The target is the hypervirulence associated protein TUDOR domain-containing protein from leotiomyceta.

Target sequence: MSEIIKDKDGQPIQEGDDVFTPIRGGKHQGEVEKIVTTQEEAKAENVKNPPKVLFTDQHGHGVSHNPETLRHVDK

Starting nanobody binder, numbered sequentially rather than by an antibody scheme: EVQLVESGGGLVQPGRSLTLSCAASGSISENIPMGWYRQAPGKQRELVAAIRKSRTKYADSVKGRFTISRDNAKNSIYLQMNSLRPEDTALYYCARTSFSGGGGFYWGQGTQVTVSS

Here is the predicted structure of the unmutated complex.
Amino acid sequence: MSEIIKDKDGQPIQEGDDVFTPIRGGKHQGEVEKIVTTQEEAKAENVKNPPKVLFTDQHGHGVSHNPETLRHVDK
Amino acid sequence: EVQLVESGGGLVQPGRSLTLSCAASGSISENIPMGWYRQAPGKQRELVAAIRKSRTKYADSVKGRFTISRDNAKNSIYLQMNSLRPEDTALYYCARTSFSGGGGFYWGQGTQVTVSS
């Protein structure tokens, strides 16, 4: 079955979208750089338990997050 | 399993040009940040140029002289270095963002650029 990757609010996530997740004392925010949905894709990026949304946060760190933990940044 | 191989370094006189190449094994998406860093002896590794999709960023010291580019069909990035100066002498590294939770980058072994009269 084709899988549409959605954020916490049910909105589809695509490469290039601005997303964030709350963390203690702030949030990780960035532009989606890659979405991995298969074990092969995840292994190639050395991340676990697809699906994962990959982006560079505001501090310059590459991060991976579960789609359902993310929200789109309001316009 | 991302592997990066730099090439194109050498010894050149001031004012001359070089083109560095970085070939990646495995997939590189135009959305994944890649870049060139350099490290001179006794100094910290510093960003030279970065590229993501159509967006580029340059260190102030190289702006206007260096140009980063990407060829997705060849899974490669390039650094065109014009008007080279002795202070550009360094080991130049290709880098790609790592998302594995440890932070940082995948790095190549580097290619030496020496600018001397």

All structures and binding outcomes here are computed predictions, not experimental measurements.

## Variant 1

Q: What does p.Thr97Arg, in the binder's CDR3, do?

A: Computed binding is about unchanged. Thr97 only grazes target Thr56 and Gly62, whereas arginine hydrogen-bonds to target Thr56 and the Gly60 backbone. However, binder Arg96 now lies near the similarly charged target Lys34, which may offset the gain. The starting design stays.

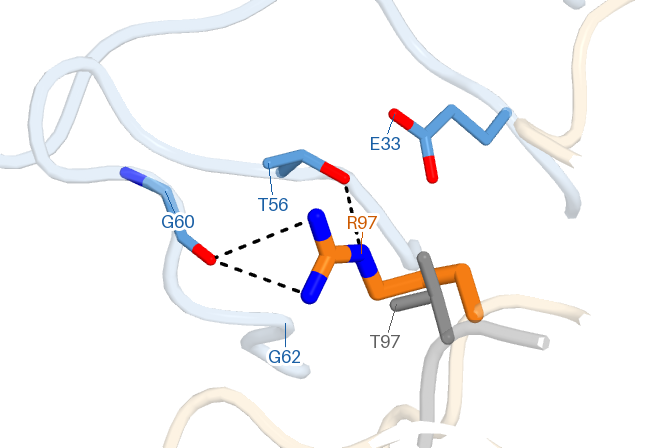
Binder p.Thr97Arg, with the old side chain gray, the new one orange, and target Glu33, Thr56, Gly60 and Gly62 blue. The close-ups each come from a single predicted structure, whose polar contacts are dashed; some don't hold up in repeat predictions, and the text doesn't count them.

## Variant 2

Q: How does p.Phe99Ser, also in CDR3, fare?

A: It is predicted to bind much more weakly and is dropped. Phe99 rests against target Glu33, Leu54, Phe55 and Gly62. With serine, the model finds no reliable binding arrangement, probably because so small a side chain cannot cover this strand surface.

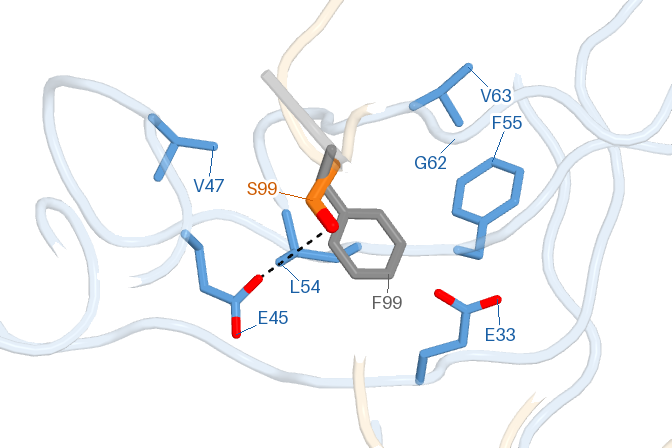
Binder p.Phe99Ser with target Glu33, Leu54, Phe55 and Gly62.

## Variant 3

Q: What follows from p.Ile32Ala in CDR1?

A: Predicted affinity is lower, so isoleucine stays. Ile32 lies against target Lys34. Alanine may be too short to do so, though the variant's placement is too uncertain to tell.

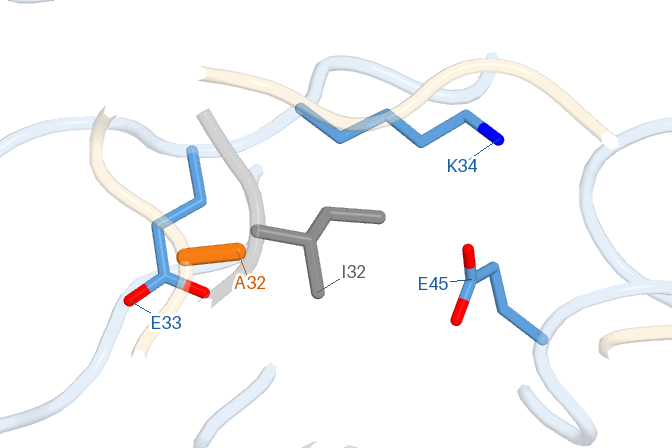
Binder p.Ile32Ala with target Glu33, Lys34 and Glu45.

## Variant 4

Q: What is the effect of p.Phe99Tyr?

A: Computed binding goes up, making this the best design so far. Tyrosine keeps phenylalanine's packing, extends it to target Val63 and hydrogen-bonds to target Glu33. Its hydroxyl appears to supply a partner for that carboxylate without sacrificing the ring's fit.

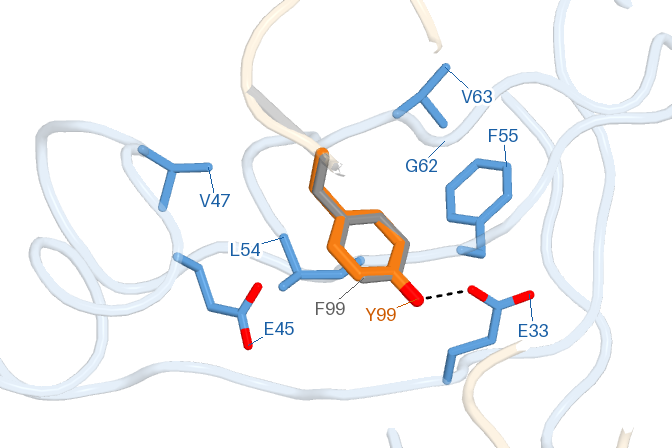
Binder p.Phe99Tyr with target Glu33, Leu54, Phe55, Gly62 and Val63.

## Variant 5

Q: What happens with p.Tyr99Asn?

A: The variant is far less likely to bind, by the model, and Tyr99 stays. No dependable complex emerges. Asparagine can donate hydrogen bonds, but presumably lacks the reach and broad face that tyrosine offers target Glu33, Leu54 and Phe55.

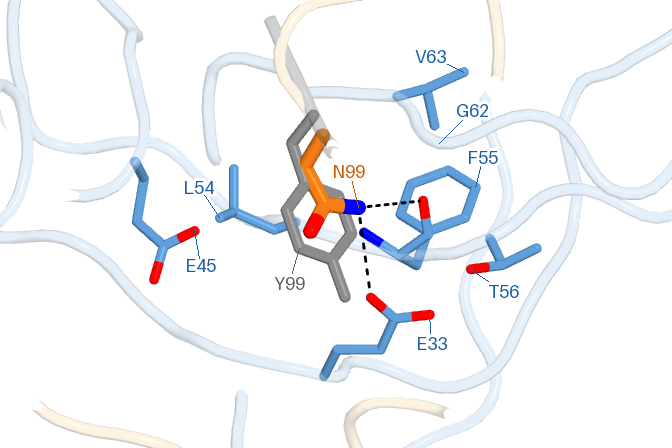
Binder p.Tyr99Asn with target Glu33, Leu54, Phe55 and Val63.

## Variant 6

Q: With Tyr99 present, how does p.Thr97Arg fare?

A: Predicted affinity is higher, and Arg97 joins the best design so far. In place of threonine's glancing contacts, arginine packs against target Thr56 and Gly62 and hydrogen-bonds to Thr56 and the Gly60 backbone. Binder Gly103 gains a backbone-to-backbone hydrogen bond with target Gly62, while binder Arg52 loses its bond to the target Glu31 backbone. The same replacement is neutral alongside Phe99, so its value seems to depend on its neighbors.

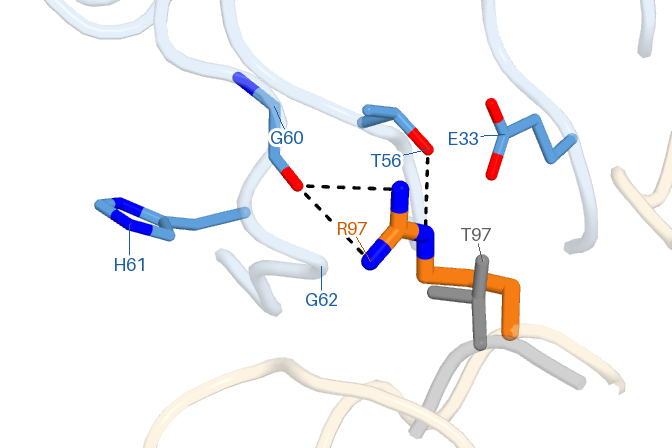
Binder p.Thr97Arg with target Thr56, Gly60, His61 and Gly62.

## Variant 7

Q: What does p.Arg52Tyr/p.Tyr99Val, spanning CDR2 and CDR3, do?

A: Computed binding goes down sharply, and neither replacement is kept. The binder cannot be placed reliably. Tyrosine cannot reproduce Arg52's salt bridges to target Glu31 and Glu33, and valine lacks Tyr99's ring and hydroxyl. Either loss, or both, could be responsible.

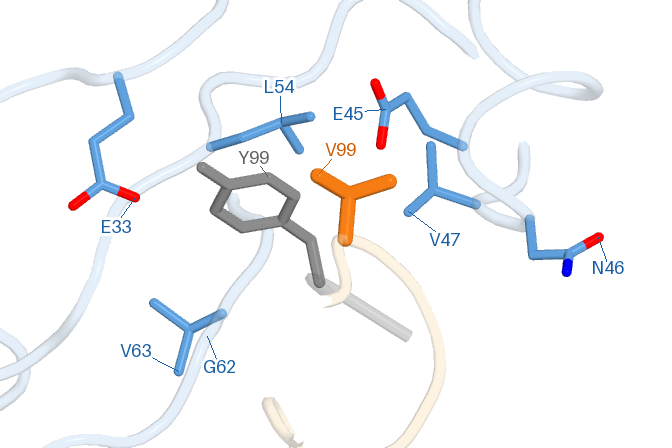
Binder p.Tyr99Val, laid onto the earlier design's pose, with target Glu33, Leu54, Gly62 and Val63.

## Variant 8

Q: How does p.Arg55Lys in CDR2 affect the design?

A: Predicted affinity is about the same, and Arg55 stays. Its salt bridge to target Glu31 disappears, with lysine finding no lasting partner, and binder Arg52 loses its bridge to target Glu33. These pairings apparently add little here.

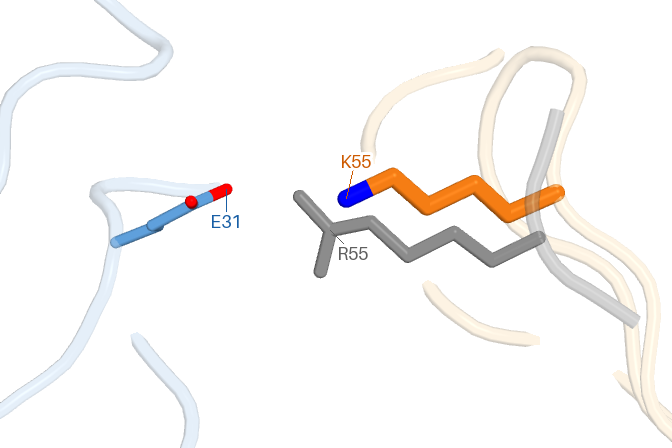
Binder p.Arg55Lys with target Glu31.

## Variant 9

Q: What comes of p.Arg55Lys/p.Tyr99Phe?

A: The pair is computed to be strongly unfavorable and is dropped. Lys55 again misses target Glu31, while Phe99 loses tyrosine's hydrogen bond to target Glu33 and contact with Val63. Binder Gly103 loses its backbone bond, although binder Ser27 gains a hydrogen bond to target Lys34. Since p.Arg55Lys alone is neutral, the missing hydroxyl is the likelier cause.

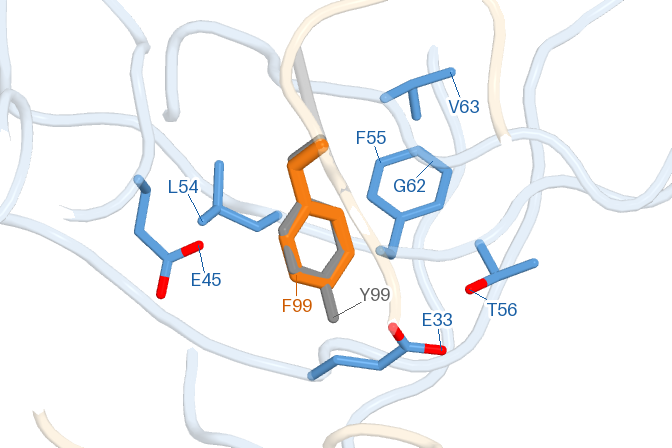
Binder p.Tyr99Phe with target Glu33, Leu54, Phe55, Gly62 and Val63.

## Variant 10

Q: What is the result of p.Arg97Lys?

A: The variant is predicted to bind more weakly, so Arg97 stays. Lysine still touches target Thr56 and bonds to the Gly60 backbone, but loses the Thr56 hydrogen bond and Gly62 packing. Binder Gly103's backbone bond also goes, while binder Tyr106 gains a bond to the target Glu45 backbone. Positive charge alone seems insufficient at this position.

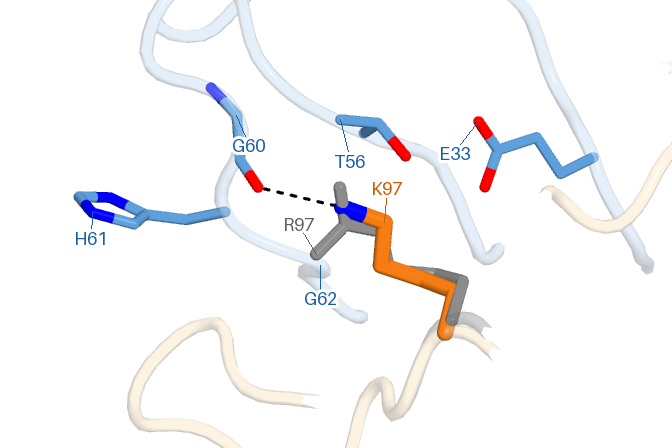
Binder p.Arg97Lys with target Thr56, Gly60 and Gly62.

## Variant 11

Q: How does p.Asn31Asp/p.Tyr99Pro, spanning CDR1 and CDR3, fare?

A: Predicted affinity is far lower, and the pair is discarded. The model yields no trustworthy complex. Aspartate puts negative charge where Asn31 hydrogen-bonds to target Glu15, while proline removes the aromatic ring and may distort CDR3. This variant alone cannot separate the effects.

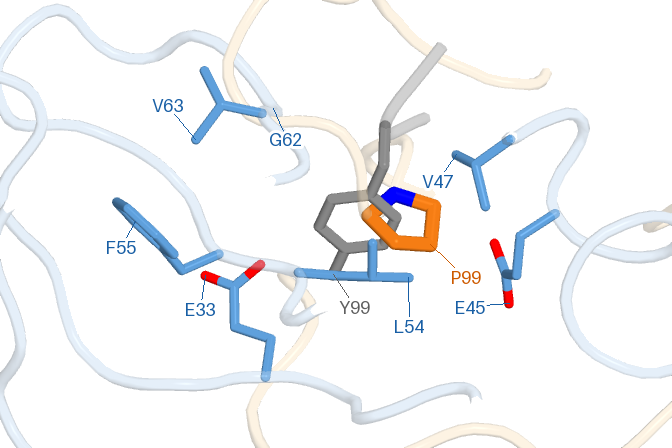
Binder p.Tyr99Pro, laid onto the earlier design's pose, with target Glu33, Leu54, Phe55 and Gly62.

## Variant 12

Q: What does p.Asn31Asp do alone?

A: Computed binding holds roughly steady, and the replacement is not carried forward. Aspartate keeps the packing against target Glu33 but trades the hydrogen bond to target Glu15 for a close approach of like charges. The contacts do not explain this tolerance, but the result points to proline as the main problem in variant 11.

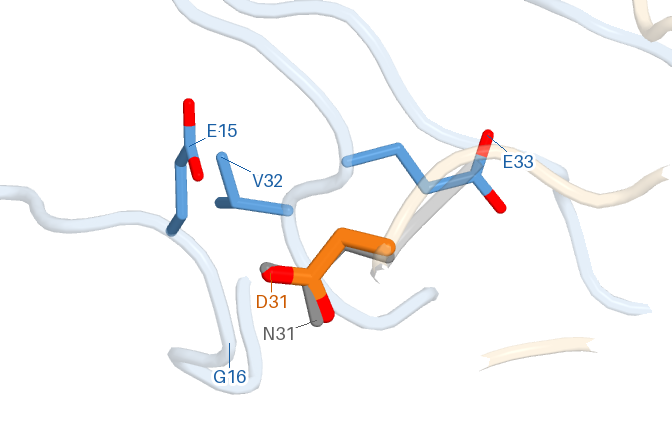
Binder p.Asn31Asp with target Glu15, Gly16, Val32 and Glu33.

## Variant 13

Q: What happens with p.Asn31Arg/p.Arg52Lys?

A: The variant is predicted to bind more tightly and becomes the best design so far. Arg31 gives up asparagine's hydrogen bond but lies along target Glu15, Gly16 and Glu33 and forms a salt bridge with target Glu31. Lys52 preserves the bridges to target Glu31 and Glu33. Binder Ser27 gains packing against target Lys34 and hydrogen bonds to Glu45, and binder Arg96 no longer crowds Lys34. Extra positive charge plausibly suits this acidic patch, though neither replacement can be credited alone.

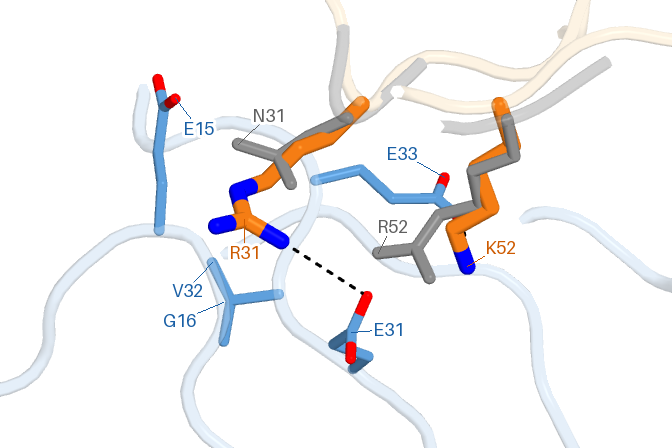
Binder p.Asn31Arg/p.Arg52Lys with target Glu15, Gly16, Glu31 and Glu33.

## Variant 14

Q: What does p.Tyr99Phe do in this setting?

A: Computed binding goes down steeply, so Tyr99 stays. Most ring packing survives, but the hydrogen bond to target Glu33 and contact with Val63 vanish. Binder Ser27 also lets go of target Lys34 and its bonds to Glu45, while binder Ile32 settles against Lys34. This isolates the hydroxyl, which may help position the wider interface.

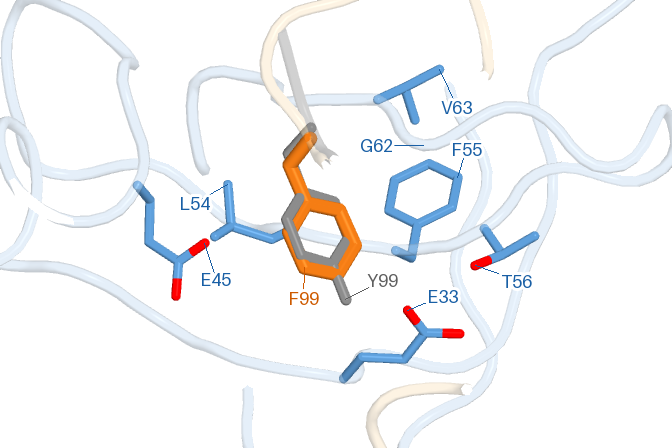
Binder p.Tyr99Phe with target Glu33, Leu54, Phe55 and Val63.

## Variant 15

Q: What follows from p.Arg55Gln/p.Ser98Arg?

A: The variant is about as likely to bind, by the model, and is not adopted. Gln55 loses the salt bridge to target Glu31, and Arg98, like serine, merely brushes target Gly62. Binder Ser100 loses its hydrogen bond to target Asn46. Both replaced positions look tolerant, unless opposing effects cancel.

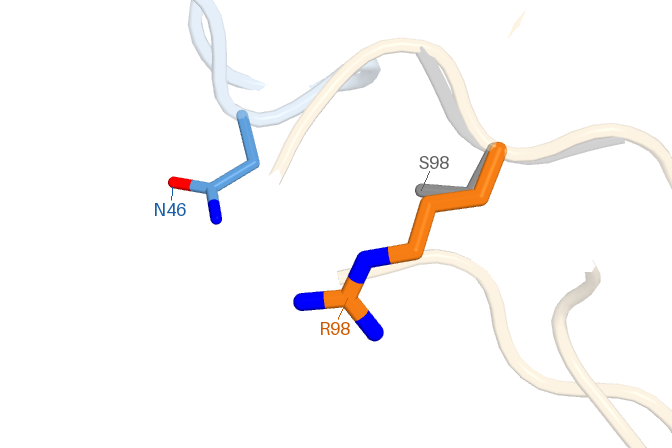
Binder p.Ser98Arg with target Asn46.

## Variant 16

Q: How does p.Arg55Lys/p.Gly103Thr fare?

A: The pair is computed to be unfavorable and is dropped. Neither new residue holds a stable target contact, so the bridge from position 55 to target Glu31 and the backbone bond to target Gly62 are lost. Binder Ser100's bond to target Asn46 goes too. The earlier neutrality of p.Arg55Lys suggests that CDR3 needs glycine's flexibility, but p.Gly103Thr is not tested alone.

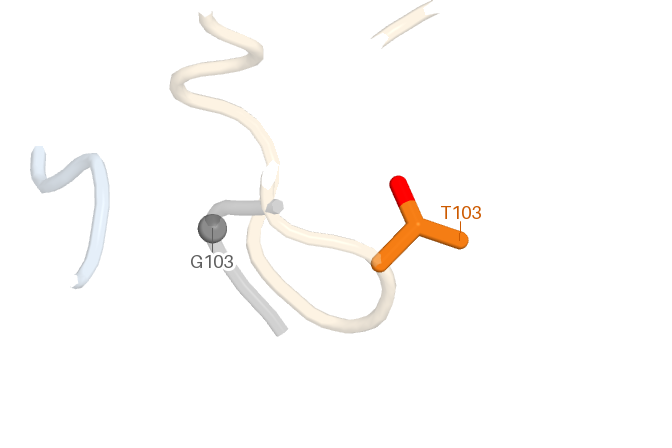
Binder p.Gly103Thr, with the old binder laid onto the new pose and no target residue near enough to draw.

## Variant 17

Q: What is the effect of p.Arg97Gln/p.Gly102Ala?

A: Predicted affinity is lower, and neither replacement is kept. Gln97 retains arginine's contacts with target Thr56, Gly60 and Gly62, and Ala102 loses only a faint touch on target His61, so local contacts explain little. Elsewhere, binder Ser27 loses its packing against target Lys34 and bonds to Glu45, and binder Arg96 again approaches Lys34. Either replacement might cause this shift.

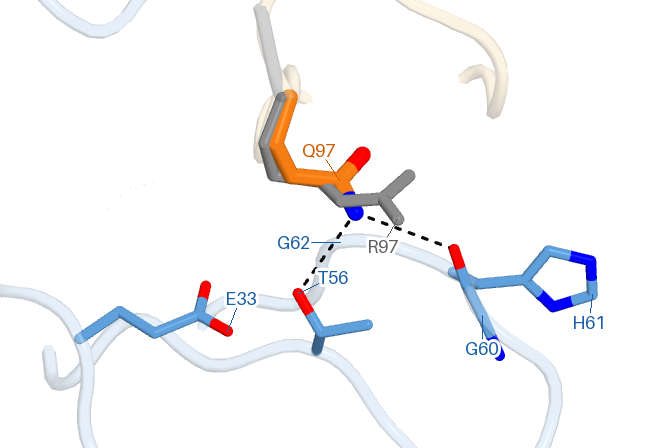
Binder p.Arg97Gln with target Thr56, Gly60, His61 and Gly62.

## Variant 18

Q: What does p.Ser27Arg/p.Lys52Glu, spanning CDR1 and CDR2, do?

A: Computed binding goes down, and the pair is discarded. Arg27 forfeits serine's hydrogen bonds to target Glu45 and sits near positive target Lys34, as binder Arg96 now does. Glu52 loses lysine's salt bridges and faces negative target Glu33. Binder Ile28 loses its backbone bond to Lys34, although binder Ile32 gains packing there. Repulsion at either replaced position could contribute.

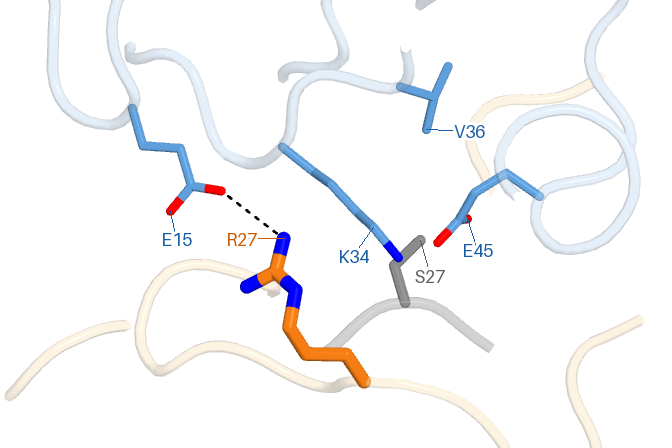
Binder p.Ser27Arg with target Glu15, Lys34, Val36 and Glu45.

## What the predictions favor

The overall best design is variant 13, carrying p.Asn31Arg/p.Arg52Lys/p.Thr97Arg/p.Phe99Tyr. It is predicted to bind much more tightly than the starting nanobody, with a confidently modelled interface.

Its sequence: EVQLVESGGGLVQPGRSLTLSCAASGSISERIPMGWYRQAPGKQRELVAAIKKSRTKYADSVKGRFTISRDNAKNSIYLQMNSLRPEDTALYYCARRSYSGGGGFYWGQGTQVTVSS

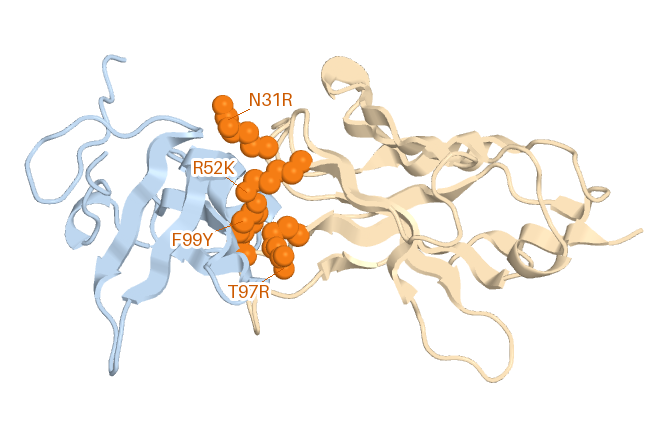
The whole final complex, with the target pale blue, the binder pale orange and side chains differing from the start as orange spheres.

Above all, the predictions favor tyrosine at binder position 99, covering target Leu54, Phe55, Gly62 and Val63 and hydrogen-bonding to Glu33. Alongside it, they favor arginine at 97, reaching target Thr56 and Gly60, and probably glycine at 103, pairing with the target Gly62 backbone.

The target's acidic Glu15, Glu31 and Glu33 appear to suit positive side chains at binder positions 31 and 52, with arginine and lysine favored as a pair. Near target Lys34 and Glu45, a small polar residue such as binder Ser27 seems to fit, while binder Arg96 forms a salt bridge with Glu45. Binder positions 55 and 98 look more permissive.

The predictions argue against removing either the ring or the hydroxyl of binder Tyr99, shortening Ile32 to alanine, or treating lysine as equivalent to Arg97. More tentatively, they disfavor positive charge at binder position 27, beside target Lys34, and negative charge at binder position 52, beside target Glu33.